Designing a minibinder against MreC

The target is the cell shape-determining protein MreC from Sporolactobacillus inulinus. The binding site spans several strands and neighboring loops, which face the second and third helices of a 66-residue minibinder.

Target sequence: MKNDPKLSDFRKYSAMMIGRTVDQFNQLLTIDKGRVNGIEDGMPVITSGKRLIGSITKASSFTSKVSLISDDQNVNQISAVIQPKKGDPIPGMIEGYDQNKDLLYFRKIPIKAKVQKGQVVITSGLSGKYPEGLVIGTVTKVTTDQYGLTKAAQVKPAANLNDLSYVLILERKASVASDEGD

Starting binder: DSIEEEIEADKAEFERLLEQLKPKNAELMRKDFNEEIEELKGNPENMKTTIRGFIYLAREELKAEQ

Here is the predicted structure of the unmutated complex.
């Protein structure tokens, strides 16, 4: 728990969107920062207000590609929680996106958890990729998986993924993250 | 006039800016540009926007080299 990354463990770099590739297979941005600016593959990307939008999938010399959380067929699961007003965090995984409805799927929720429409889903920090506390979205519908073993939720993304101009790239600070992982 | 004419004019401006950068940076930025433009074939509106973004990027890099 004390080794889980927090947002304060990350440095922020501002970047401007200069291109976008959106089709049935890809939800990618091109941004005006690259390896010459210290950008590396895997770095989280957010908007203001700590809203998660995706991560760097390819850092080129002066530009980078961002794979959005709406990128269809992305197999990178995002460990997430709902923090209720009282009680323990409710865990689950963001595992997909419905482009027609602009909804994320929050799955693998314990069947006994009390999940309600309007609750906010945030990153857990458990994967080590994302700091804890990035806002993913808001629950709009609760369901049960096809076997009745877990709950699932539909989540409206907090970021407006169709109207992005400036983004922030998060770089883990070496003095906190690298001491343990090297 | 046409979006194609605007694209060609913007490409020419980008190249003019590259000629002013240090040769290594111009080479690297041209490589990024060519890859992006190839991906945007058939989408002239996105291509126009992206080329203008590279013009901005080249101007900022030129300022940084001074």
């Amino acid at each position: 728990m004390k080794n889980d990354p927090k947002l304060s463990d990350f440095r922020k770099y501002s970047a401007m969107m200069i291109g976008r590739t959106v089709d049935q297979f890809n939800q990618l941005l091109t941004i005006d920062k690259g390896r010459v600016n210290g950008i590396e593959d895997g770095m989280p990307v957010i908007t203001s207000g700590k809203r998660l939008i995706g991560s760097i999938t390819k850092a080129s010399s002066f530009t980078s590609k961002v794979s959005l959380i709406s990128d269809d067929q992305n197999v990178n699961q995002i460990s997430a929680v709902i923090q209720p007003k009282k009680g323990d965090p409710i865990p689950g995984m963001i595992e997909g996106y419905d482009q027609n409805k602009d909804l994320l799927y929050f799955r693998k929720i314990p069947i006994k958890a009390k999940v309600q429409k309007g609750q906010v889903v945030i990153t857990s920090g458990l994967s080590g990729k994302y700091p804890e506390g990035l806002v993913i979205g808001t629950v709009t519908k609760v369901t049960t998986d096809q076997y009745g073993l877990t709950k699932a939720a539909q989540v409206k993304p907090a970021a407006n993924l169709n109207d992005l101009s400036y983004v922030l790239i998060l770089e883990r600070k070496a003095s906190v993250a690298s001491d343990e992982g090297d | 006039d046409s979006i194609e004419e605007e694209i060609e004019a913007d490409k020419a401006e980008f190249e003019r800016l590259l000629e002013q950068l240090k040769p290594k940076n111009a080479e690297l930025m041209r490589k990024d540009f060519n890859e992006e433009i190839e991906e945007l074939k058939g989408n002239p509106e996105n291509m126009k926007t992206t080329i203008r973004g590279f013009i901005y990027l080249a101007r900022e890099e030129l300022k940084a080299e001074q």

The target's strands contribute Met16, Ile18 through Thr21, Thr30, Lys58 and Lys65, while its loops supply Met17, Asp32 and Ser60 through Thr63. All structures and binding effects here are predicted by computation, and none is measured experimentally. Each design is made from and compared with the reference, the best binder so far, which is initially the starting sequence.

1. Problem: What does D32L, in helix 2, do? Solution: Predicted binding is much weaker. Binder Asp32 hydrogen-bonds to the backbone of target Ser61, Phe62 and Thr63, and to the Thr63 side chain. With leucine, the binder cannot be placed reliably. The carboxylate probably anchors this loop in a way that a hydrocarbon cannot.

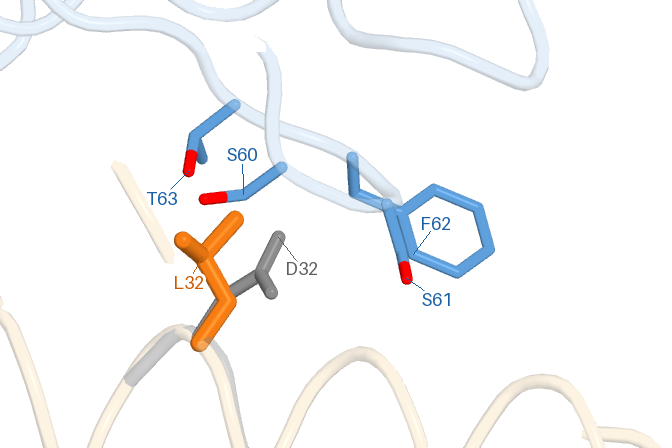
D32L is overlaid on the earlier pose beside target Ser60 through Thr63, with the old side chain gray, the new one orange and target residues blue. Only one of the repeated predictions is pictured each time, with dashes for its possible hydrogen bonds; some don't hold up in repeat predictions, and the text doesn't count them.

2. Problem: How does T49I, in helix 3, fare? Solution: The predicted effect is neutral. Threonine and isoleucine both merely graze target Ile18, so the extra hydrophobic surface apparently goes unused.

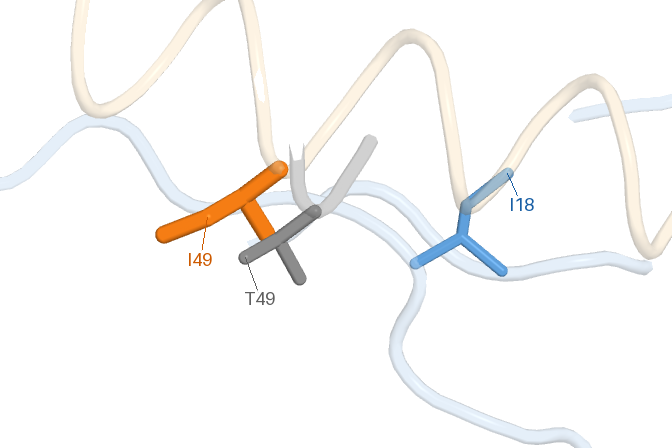
T49I is shown with target Ile18.

3. Problem: What follows from L28F, which puts an aromatic ring on helix 2? Solution: The predicted effect is strongly negative. Both side chains rest against target Ser61 and Phe62, but binder Phe54 loses its packing with target Ile18. The bulkier ring may shift how the helices sit.

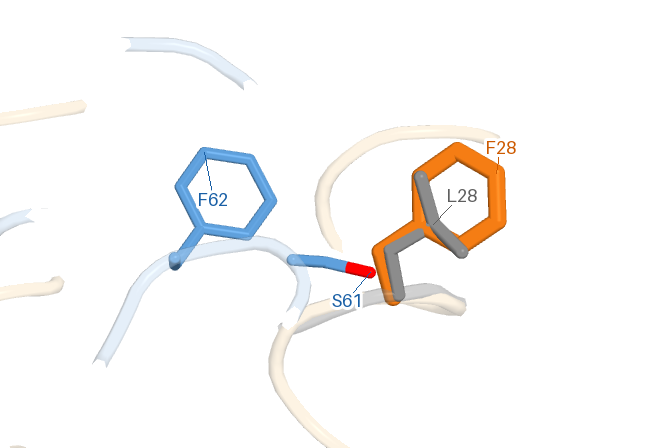
L28F is shown with target Ser61 and Phe62.

4. Problem: How does F54M, in helix 3, compare with the reference? Solution: Predicted binding is weaker. Binder Phe54 packs against target Ile18 and Thr63, which methionine only brushes. A broad, rigid ring seems to fill this space better than a slender chain.

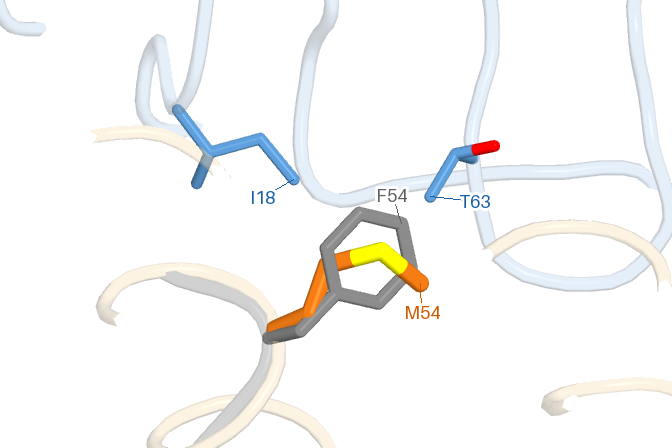
F54M appears beside target Ile18 and Thr63.

5. Problem: What happens when D32S in helix 2 accompanies Y56N in helix 3? Solution: The pair makes predicted binding much weaker. Serine loses the aspartate's hydrogen bonds to the target loop, and asparagine hardly reaches target Met16, where tyrosine packs. A new hydrogen bond from binder Glu39 to target Thr21 does not compensate. The cost of each substitution cannot be separated.

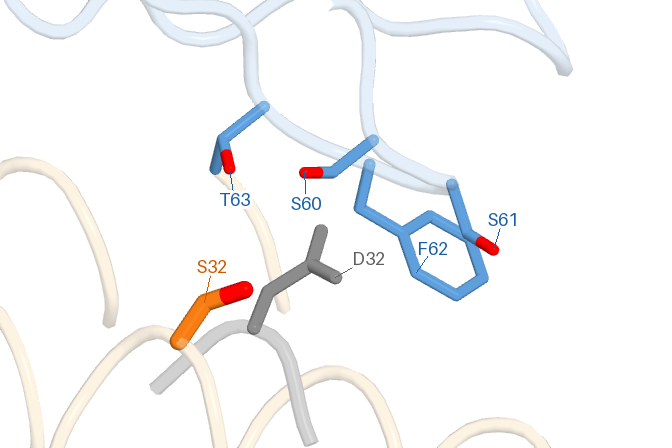
D32S appears beside target Ser60 through Thr63.

6. Problem: What if D32S is paired with F54K? Solution: The predicted effect is strongly negative, and no dependable bound arrangement emerges. Removing both the loop-binding carboxylate and the ring against target Ile18 and Thr63 is a plausible cause, though neither substitution is isolated.

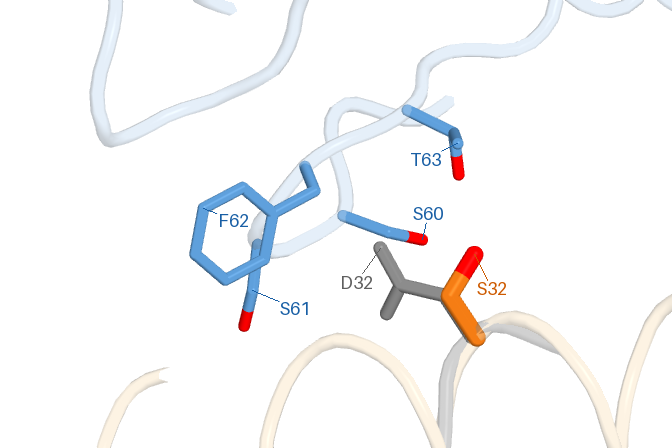
D32S is overlaid on the earlier pose near target Ser60 through Thr63.

7. Problem: What does Y56R do on helix 3? Solution: Predicted binding is stronger, and this design becomes the reference. Arginine preserves the packing against target Met16 and adds a salt bridge to the target's Asp32. Its long aliphatic stem and positive tip appear to suit a hydrophobic patch beside an acid.

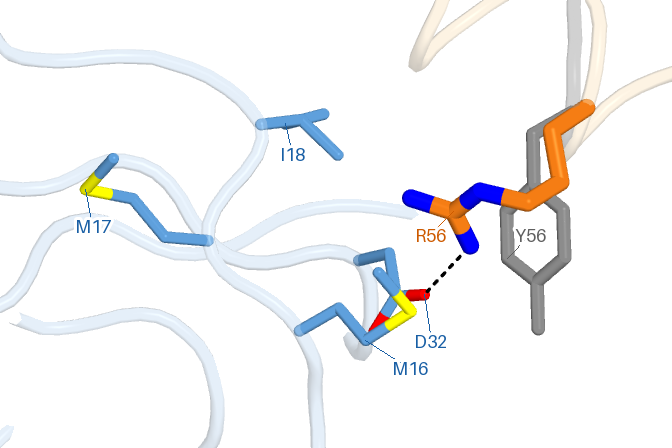
Y56R is shown with target Met16, Met17, Ile18 and Asp32.

8. Problem: How does L28D, which adds an acid to helix 2, fare? Solution: The predicted effect is negative. Aspartate, like leucine, lies against target Ser61 and Phe62, so the contacts alone do not explain the loss. Partly burying a charge beside an aromatic ring may be costly.

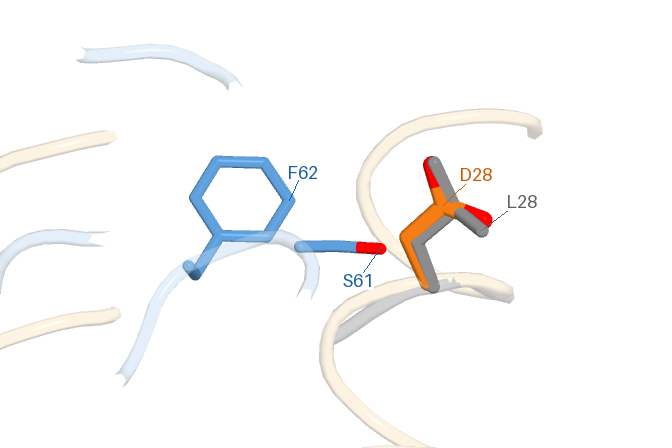
L28D is shown with target Ser61 and Phe62.

9. Problem: What is the effect of E36L, in helix 2? Solution: Predicted binding becomes much weaker. Leucine still packs against target Thr30, but gives up glutamate's hydrogen bond to that residue and its salt bridge to target Lys65. Packing alone seems insufficient at this polar spot.

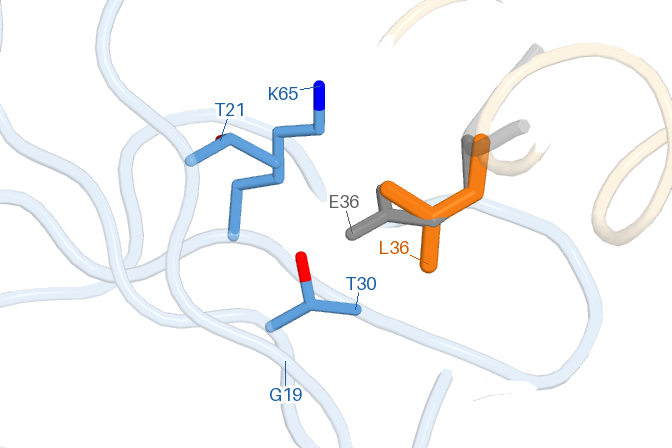
E36L appears among target Gly19, Thr21, Thr30 and Lys65.

10. Problem: What comes of T49S, which removes a methyl group from helix 3? Solution: Predicted binding is essentially unchanged. Serine makes only glancing contact with target Ile18, as threonine and isoleucine do, suggesting that this position is peripheral.

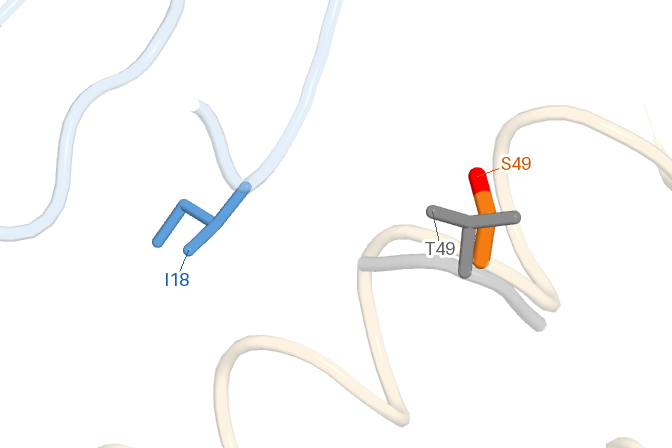
T49S appears beside target Ile18.

11. Problem: How do N25S and E36L act together on helix 2? Solution: Their predicted effect is strongly negative. Serine retains little of asparagine's packing against target Phe62, and leucine again forfeits the polar bonds to target Thr30 and Lys65. Because E36L alone causes a large loss, the role of N25S is unclear.

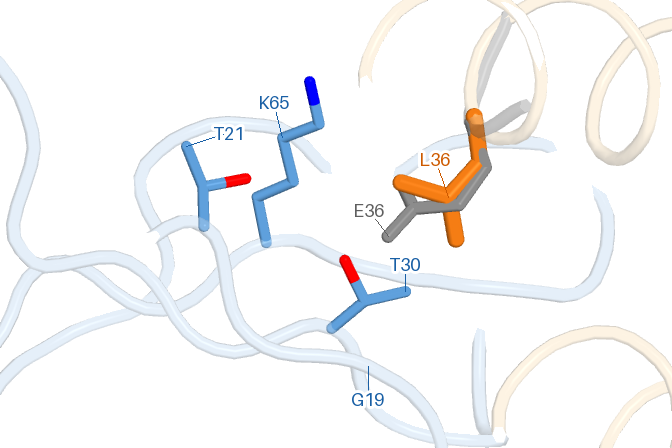
E36L is shown with target Gly19, Thr21, Thr30 and Lys65.

12. Problem: What happens when E35Q in helix 2 accompanies T50Y in helix 3? Solution: The predicted effect is positive, and both substitutions join Y56R in the reference. Binder Thr50 packs against target Ile18 and hydrogen-bonds to its backbone. Tyrosine instead spreads across target Ile18, Gly19, Arg20 and Thr30, hydrogen-bonding to the Arg20 backbone and to Thr30. Meanwhile, E35Q removes a salt bridge to target Lys58, and binder Glu36 loses its contacts with target Thr30. The tyrosine's broader coverage may outweigh these losses, but neither substitution is tested alone.

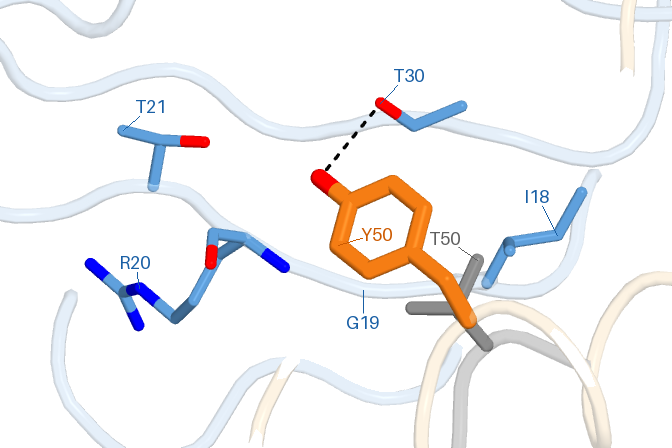
T50Y is shown with target Ile18 through Thr21 and Thr30.

13. Problem: What does E36Q, which removes a charge from helix 2, do? Solution: Predicted binding stays about level, and the reference stands. Glutamine trades the salt bridge with target Lys65 for a hydrogen bond to target Thr30. That exchange, unavailable to leucine, appears roughly even.

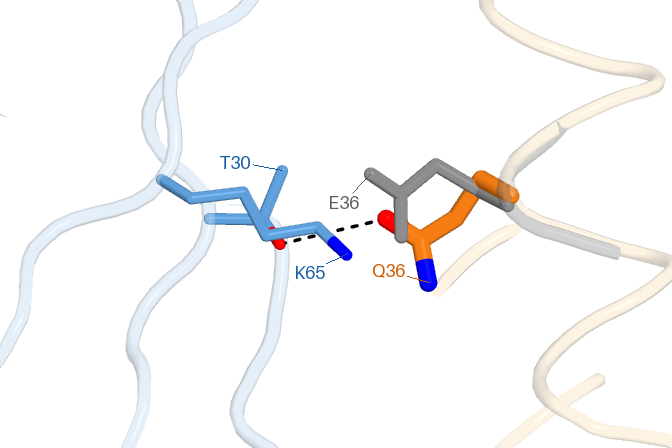
E36Q appears beside target Thr30 and Lys65.

14. Problem: What if E36K reverses that charge? Solution: Predicted binding is much weaker. The new lysine hydrogen-bonds to target Thr30, and binder Tyr50 gains a hydrogen bond to target Thr21. However, the salt bridge gives way to a positive charge near target Lys65, and repulsion probably dominates.

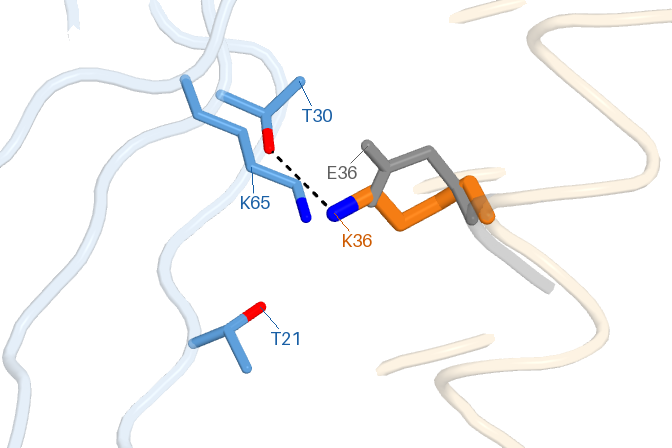
E36K appears among target Thr21, Thr30 and Lys65.

15. Problem: How does L28M, in helix 2, compare? Solution: The predicted effect is neutral, so leucine stays. Methionine keeps the packing against target Ser61 and Phe62. Unlike phenylalanine or aspartate, it offers a flexible, nonpolar chain of about leucine's size, which may explain the tolerance.

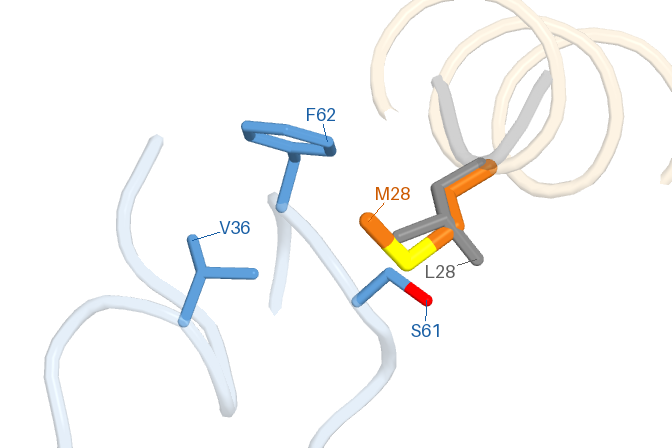
L28M is shown with target Val36, Ser61 and Phe62.

16. Problem: What follows from N25L, which makes helix 2 more hydrophobic? Solution: Predicted binding is weaker. Both asparagine and leucine lie against target Phe62, and the contacts leave the difference unexplained.

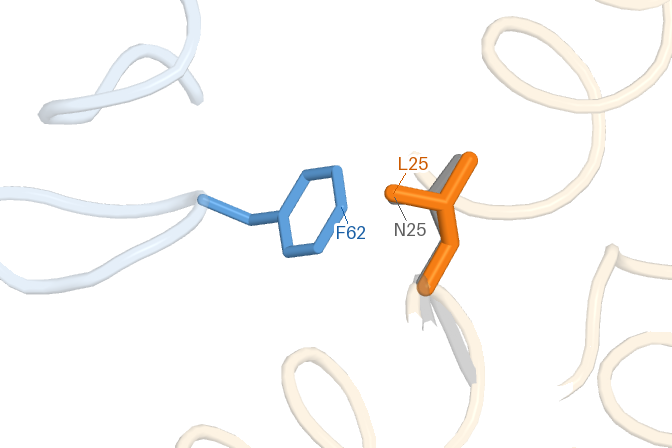
N25L appears beside target Phe62.

The best binder overall is design 12, which carries E35Q, T50Y and Y56R. Its predicted binding is much stronger than that of the starting sequence, and its interface is modelled with confidence.

Final binder: DSIEEEIEADKAEFERLLEQLKPKNAELMRKDFNQEIEELKGNPENMKTYIRGFIRLAREELKAEQ

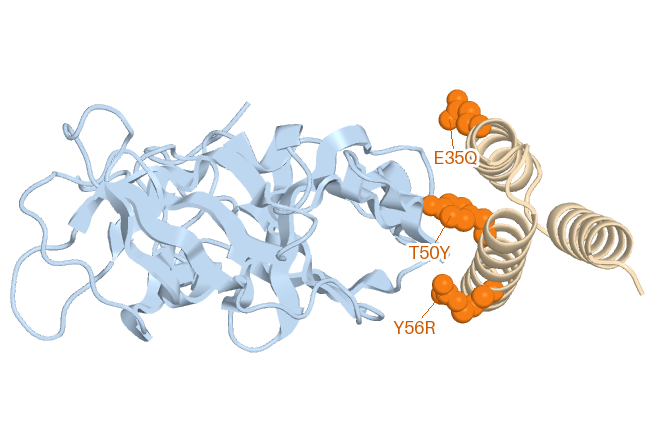
The final complex shows the target in pale blue and the binder in pale orange, with the side chains changed by E35Q, T50Y and Y56R as orange spheres.

Against this target, the predictions favor an aspartate at binder position 32 to hydrogen-bond with the target loop from Ser61 to Thr63. Binder Asn25, Leu28, Met29, Leu57 and Glu61 surround target Phe62, with leucine or methionine suiting position 28. Along the strands, the favored binder has Phe54 against target Ile18 and Arg56 reaching target Met16 and Asp32. It also has Tyr50 lying across the strands, a choice supported only together with Gln35. Binder Glu36 and Glu39 pair with target Lys65, although glutamine serves about as well at 36 in the final design.

Binder position 49 tolerates serine or isoleucine without predicted gain. The predictions argue against leucine at 25, 32 or 36, phenylalanine or aspartate at 28, methionine in place of the ring at 54, and a positive charge at 36 facing target Lys65.